The target is a RidA family protein from Hyphomicrobiales.

Target sequence: MSSQIPCSPARWAGDLLNVAGQLGTAKGRGLVIADGDGRESQVTAQTRQALKNVLDIVEANGLTAADVVKTTVYLVKWADYDAMHAEYTKIFPSSSDDNPPARMTMAVHELWNNALVEIDCWAYRNNKA

Starting minibinder sequence: NDYDFDDFESVTVYRARDKSGNIVYIVFARDKDGERYLLGIYDEKGERKYLDYSPDDYEFLPN

Backbone model:
């Protein structure tokens, strides 16, 4: 997210960390472009980058992917679900012994910056470990 | 934020036709490693278009 938007990358609410929605952007607001020409390749690349941006913020706050308890995935077309999900499960696999985050996935009319996918999350700081 | 156009080695503007037949200008950038980024899509009046990007939706035109 650009510093021009009045939006913190994340904020703590007690032991919960709320991470603002992340797009598949890098280098400021540059939207990543996949090597392939098809839409599936663009969804894949943007999902990978959006997840990286989310986790970079989580890690900057002293947490890891294992601390993520809730994700929301925003798509502009439901048909993009499988390409998004394939990248998502590399970070949050359903076969892990750890519980994956609760997830909501929805389709929206448009996202900022010509994006195909946006992802936000909540993470939890467990001080008992 | 912490990134701006100084992070890109080159910026290229392509003229294209969308599926509705409208002329748009699509702005790409490359970094020094050759990776590509979309910076924006603009109409003929220079206004930013926020519709999703898929390369299949555009016919790139000669300048």
């Amino acid at each position: 997210m650009s510093s021009q938007i009045p939006c913190s990358p994340a904020r703590w609410a007690g032991d919960l960390l709320n991470v603002a929605g992340q797009l598949g952007t890098a280098k400021g607001r540059g939207l990543v472009i996949a090597d392939g020409d098809g839409r599936e390749s663009q969804v894949t690349a943007q999902t990978r980058q959006a997840l990286k941006n989310v986790l970079d913020i989580v890690e900057a706050n002293g947490l890891t992917a294992a601390d993520v308890v809730k994700t929301t995935v925003y798509l502009v077309k439901w048909a993009d679900y499988d390409a998004m999900h394939a990248e998502y499960t590399k970070i949050f696999p359903s076969s892990s012994d750890d519980n994956p985050p609760a997830r909501m996935t929805m389709a929206v009319h448009e996202l900022w910056n010509n994006a195909l996918v946006e992802i936000d999350c909540w993470a939890y700081r467990n001080n008992k470990a | 934020n912490d990134y701006d156009f100084d992070d890109f080695e080159s910026v290229t503007v392509y003229r294209a036709r969308d599926k509705s037949g409208n002329i748009v200008y699509i702005v790409f950038a490359r970094d020094k490693d050759g990776e590509r980024y979309l910076l924006g899509i603009y109409d003929e009046k220079g206004e930013r278009k926020y519709l999703d990007y898929s390369p299949d939706d555009y016919e790139f035109l000669p300048n």

All structures here, and all verdicts on how a mutation affects binding, are computed rather than measured.

The first candidate carries Tyr3Asp, in a binder loop where the tyrosine only grazes the target's Lys27 and Gly28. Its predicted association with the target is disfavored relative to the starting design, which remains the baseline. The variant cannot be placed on the target with confidence, and the tyrosine's faint contacts do little to explain why.

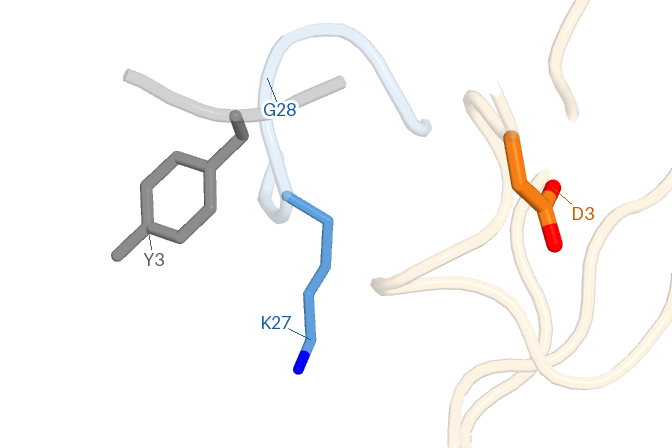
Tyr3Asp laid onto the starting pose near target Lys27 and Gly28, with the old side chain in gray, the new one in orange and target residues in blue. Here and below, any dashes link polar atoms that lie close in one sampled model; the text goes by what most predictions agree on, which may be fewer bonds.

Asp7Leu changes a loop residue that rests against the target's Lys27. This mutation is expected to raise affinity, and it becomes part of the baseline. Leu7 lies against target Arg29, and its neighbors change partners: the binder's Phe8 and the salt bridge from its Asp31 both switch from Lys27 to Arg29, while its Asp4 gains a backbone hydrogen bond with target Gly28. Leucine probably suits the hydrocarbon stem of the arginine, leaving the charged tip to Asp31.

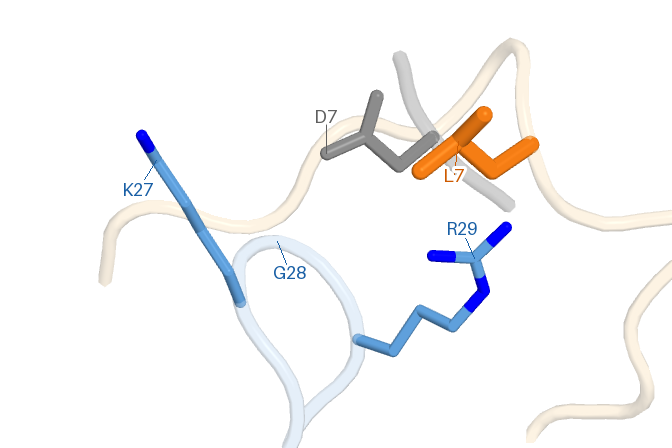
Asp7Leu with target Lys27, Gly28 and Arg29.

Leu51Thr alters another binder loop, where the leucine touches target Glu110 and its backbone hydrogen bonds to target Asn114. Introduced into the binder, it gives improved predicted affinity and is carried forward. Thr51 keeps the backbone bond and drops the Glu110 contact. A small polar side chain may be more comfortable than a greasy one near that charged residue.

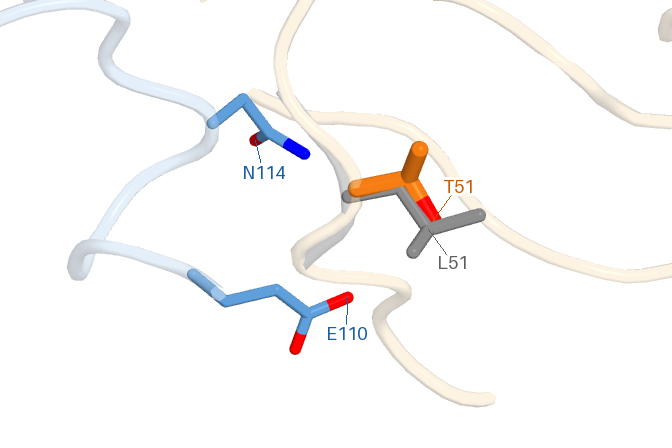
Leu51Thr with target Glu110 and Asn114.

Phe8Arg replaces the loop phenylalanine that now leans on target Arg29. When it is introduced into the baseline, predicted binding declines sharply, so Phe8 stays. No reliable bound arrangement emerges. The likely problem is twofold: the target's arginine loses an aromatic partner and faces another positive charge instead.

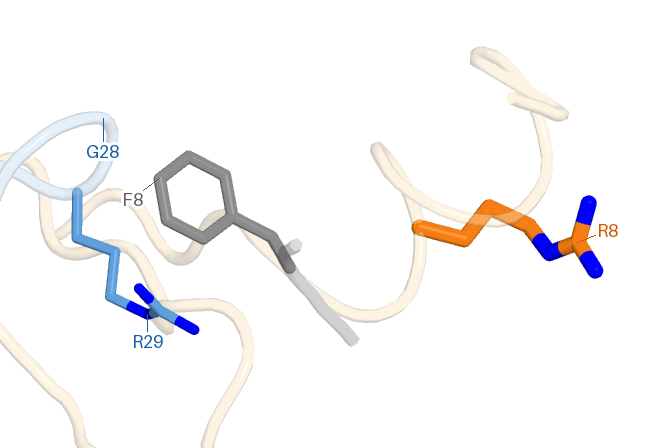
Phe8Arg laid onto the baseline pose, with target Gly28 and Arg29.

The next candidate tries Tyr3Asp on the current baseline, where the tyrosine sits against target Arg29 and Gly30. Its modelled association is strongly disfavored, and the baseline is unchanged. Again the binder finds no convincing placement. The penalty is larger than before, perhaps because Tyr3 now belongs to the group of side chains around Arg29, and a short aspartate cannot supply a ring's surface even though its charge is complementary.

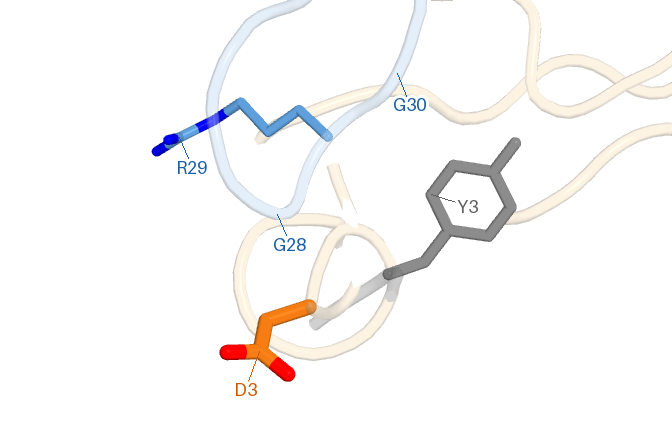
Tyr3Asp laid onto the baseline pose, with target Gly28, Arg29 and Gly30.

Lys45Asn changes a loop residue with no lasting contact with the target. It is expected to leave affinity intact, and the baseline keeps its lysine. The asparagine does not engage the target either, which probably explains why losing the charge matters so little.

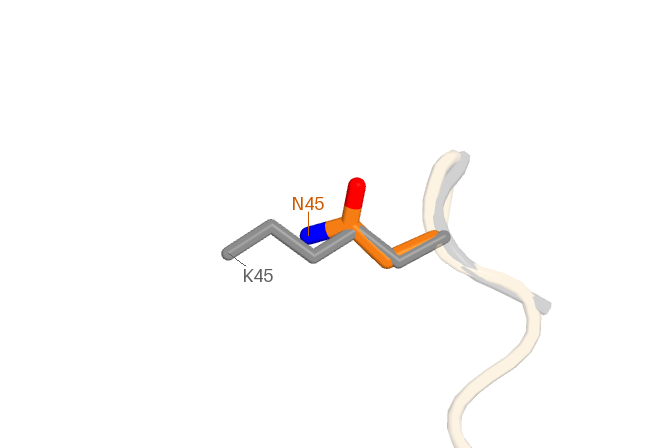
Lys45Asn, with no target residue close enough to be drawn.

Asp2Ser sits in the loop at the binder's N terminus, where the aspartate hydrogen bonds to target Ser2 and touches target Gln4. The mutation gives a computed affinity that is essentially conserved, and it is not adopted. The new serine only brushes the target's Ser2, Ser3 and Gly28, suggesting that the original contacts between the two chain ends contribute little.

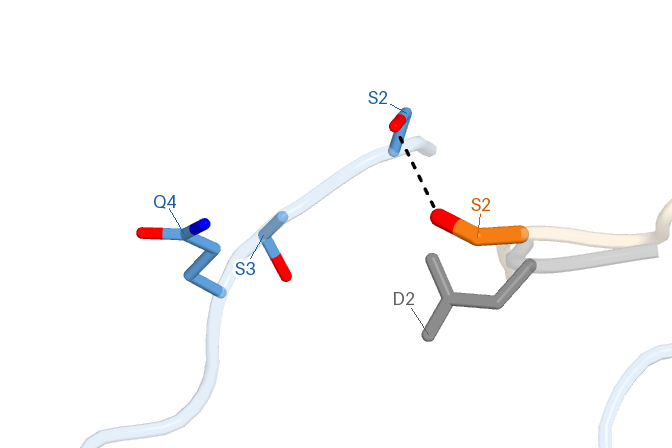
Asp2Ser with target Ser2, Ser3 and Gln4.

Pro55Gln replaces a loop proline nestled against target Gly38 and Gln42. With this mutation in place, predicted binding declines, and the proline is retained. Glutamine makes only glancing contact with target Gly36, Asp37, Gly38 and Gln42. A flexible polar chain probably reproduces neither the close fit of the proline ring nor its restraint on the backbone.

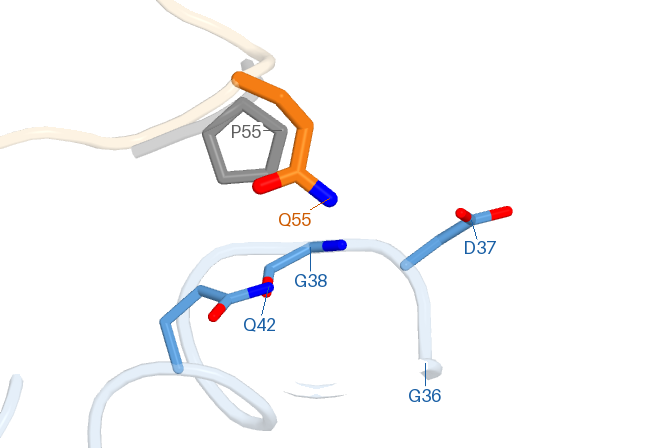
Pro55Gln with target Gly36, Asp37, Gly38 and Gln42.

Arg36Ala falls in the binder's third strand, where the arginine lies against target Ile33 and shares a backbone hydrogen bond with it. For this candidate, predicted association is heavily disfavored, so Arg36 remains. The complex no longer has a well-defined predicted arrangement. Alanine could in principle make the same backbone bond, which suggests that the long side chain matters, possibly by covering Ile33.

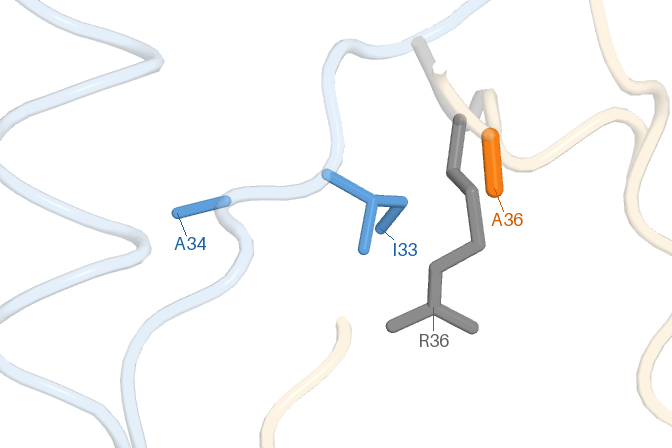
Arg36Ala laid onto the baseline pose, with target Ile33 and Ala34.

Pro55Leu returns to the proline beside target Gly38 and Gln42, this time with a hydrophobic replacement. It is expected to lower affinity and is set aside. Leucine just skims target Gly36 and Gly38. Since polar and nonpolar substitutes both fall short, proline's shape and rigidity look like the important properties.

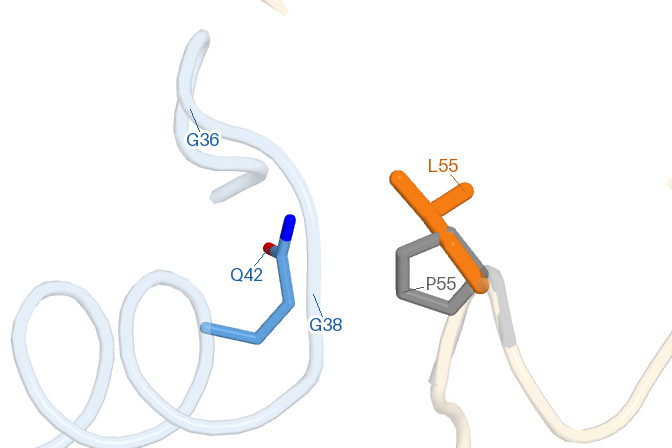
Pro55Leu with target Gly36, Gly38 and Gln42.

Phe28Ile changes a residue in the binder's second strand that contacts target Ile33. Once introduced, it gives improved predicted affinity and joins the baseline. Ile28 still meets Ile33, and the binder's Arg36 gains a hydrogen bond to the backbone of target Ala34. The smaller, branched side chain suits a strand and may let the surfaces settle together, even though the binder's Glu35 now comes close to a like charge, target Asp35.

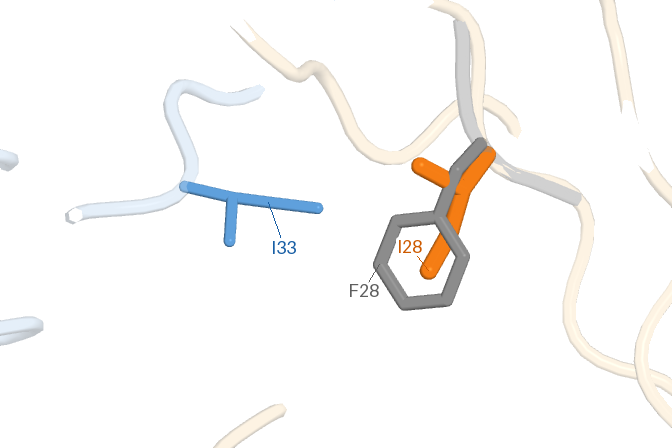
Phe28Ile with target Ile33.

Asp52Ala removes a loop aspartate that forms a salt bridge with target Arg39 and touches target Val76 and Leu116. When it is introduced, predicted binding improves, making this candidate the new baseline. Ala52 retains only the Leu116 contact. Holding a carboxylate beside hydrophobic residues, partly stripped of water, may cost more than the salt bridge returns.

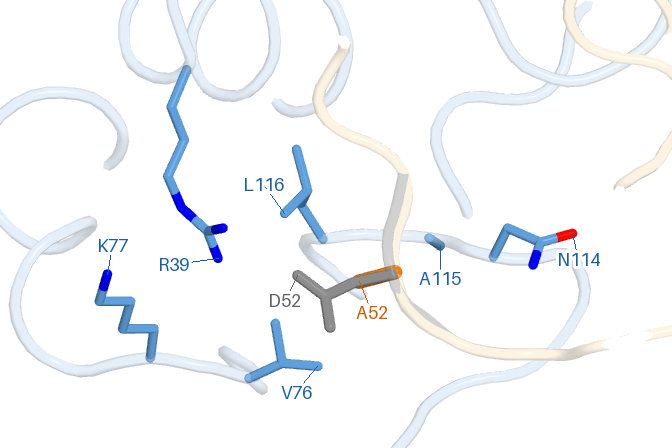
Asp52Ala with nearby target residues, including Arg39, Val76 and Leu116.

Tyr50Trp enlarges a loop aromatic that rests on target Trp112. The modelled association of this candidate is on par with the baseline, which keeps its tyrosine. Trp50 reaches target Asn113 as well as Trp112, but the extra surface appears to bring no net benefit.

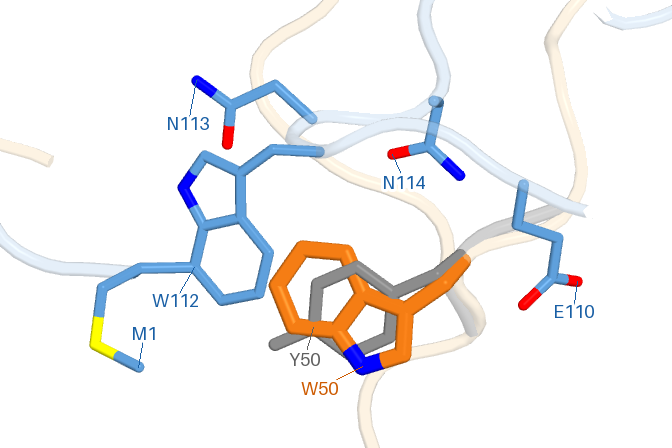
Tyr50Trp with nearby target residues, including Trp112 and Asn113.

Thr51Leu restores the starting residue at a position whose backbone hydrogen bonds to target Asn114. The reversal is expected to lower affinity, so Thr51 stays. Leucine preserves the backbone bond and again touches target Glu110. This agrees with the earlier comparison and supports the idea that a bulky hydrophobic group is poorly matched to this polar spot.

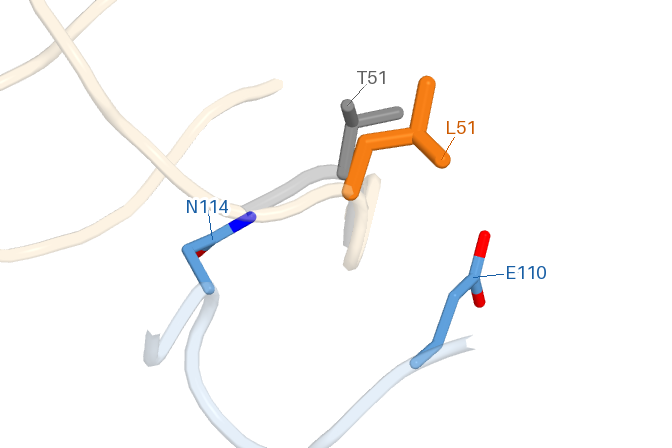
Thr51Leu with target Glu110 and Asn114.

Tyr50Phe takes the hydroxyl off the ring that lies against target Trp112. It gives a predicted affinity that is about the same, and the baseline does not change. Phe50 maintains the Trp112 contact. With tyrosine, tryptophan and phenylalanine all comparable, an aromatic ring seems sufficient here.

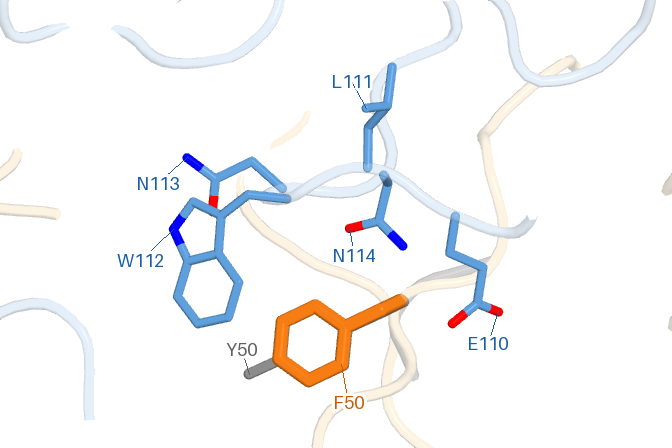
Tyr50Phe with the target stretch from Glu110 to Asn114, including Trp112.

Asp56Tyr replaces a loop aspartate that touches target Gly38 and hydrogen bonds to the backbone of target Arg39. When the baseline takes this mutation, computed binding declines, and the aspartate is kept. Tyrosine still meets Gly38 but loses the hydrogen bond. A short carboxylate is well suited to accepting a bond from a backbone amide, and the long aromatic probably cannot match that geometry.

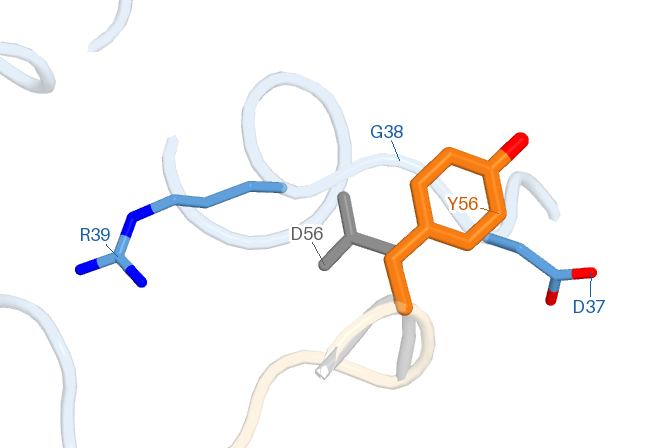
Asp56Tyr with target Asp37, Gly38 and Arg39.

Arg36Pro revisits the third-strand arginine, which now bonds to the backbone of target Ala34 besides pairing with and covering target Ile33. For the binder carrying it, predicted association is disfavored, and Arg36 stays. Proline keeps both the contact and the backbone bond with Ile33, but the bond to Ala34 disappears. As with alanine, the arginine's reach is probably missed, and proline may also strain the strand.

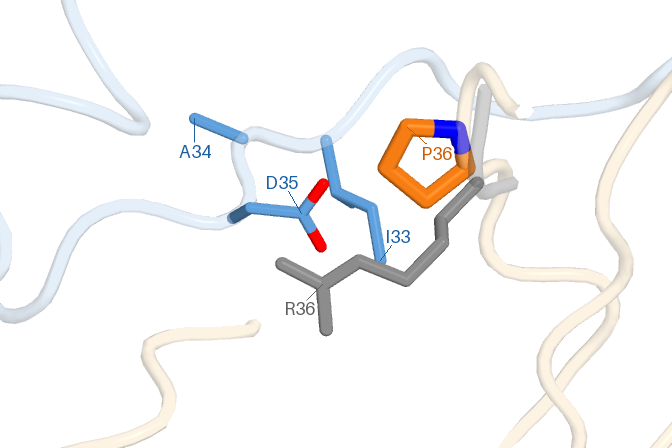
Arg36Pro with target Ile33, Ala34 and Asp35.

Asp31Tyr changes the second-strand aspartate that forms a salt bridge with target Arg29. It is expected to lower affinity greatly and is not kept. Tyrosine still lies against Arg29, but the salt bridge is gone. The binder also loses the contact between Tyr3 and target Arg29, along with the hydrogen bonds from Asp4 to target Gly28 and from Asn1 to target Asn113. The charge pair may hold Arg29 where the binder's whole N-terminal loop can gather around it.

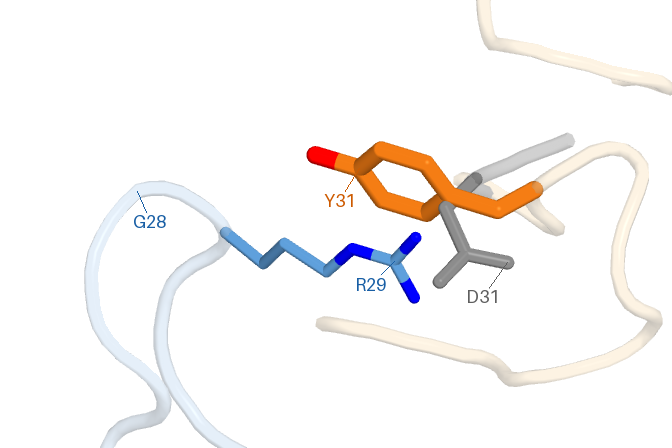
Asp31Tyr with target Gly28 and Arg29.

The best design overall carries Asp7Leu/Phe28Ile/Leu51Thr/Asp52Ala. It is predicted to bind far better than the starting design, and its interface is modelled with confidence.

Final sequence: NDYDFDLFESVTVYRARDKSGNIVYIVIARDKDGERYLLGIYDEKGERKYTAYSPDDYEFLPN

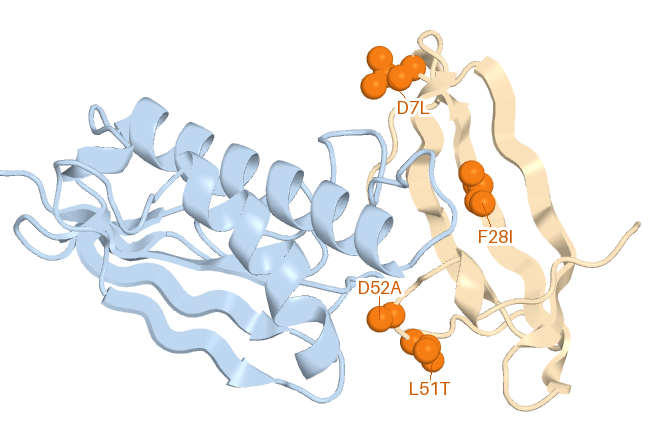
The whole final complex, with the target in pale blue, the binder in pale orange and the side chains that differ from the start as orange spheres.

The predictions favor a binder that engages three parts of this target. The first is target Arg29, best served by aromatic rings at binder positions 3 and 8, a leucine at 7 and an aspartate at 31 for the salt bridge. The second is the target stretch from Leu31 to Ala34, which pairs with the backbone of the binder's Arg36 and Leu38 while Tyr37 lies along it. Here the preference is for a long, hydrogen-bonding arginine at 36 and for isoleucine over phenylalanine at 28.

The third is the surface formed by target Trp112 to Leu116 and Gly38 to Gln42. The binder's backbone at 49, 51 and 53 hydrogen bonds to target Asn114, and the favored side chains are an aromatic at 50, a small polar threonine at 51, alanine at 52, proline at 55 and aspartate at 56. In the final model, the binder's Asp57 supplies a salt bridge to target Arg39.

Binder positions 2 and 45 tolerate the substitutions tried. The predictions argue most strongly against putting charges in place of the rings at 3 and 8, giving up the salt bridge at 31 or trimming Arg36 to alanine. They also disfavor proline at 36, leucine at 51, aspartate at 52 and larger side chains at 55 and 56.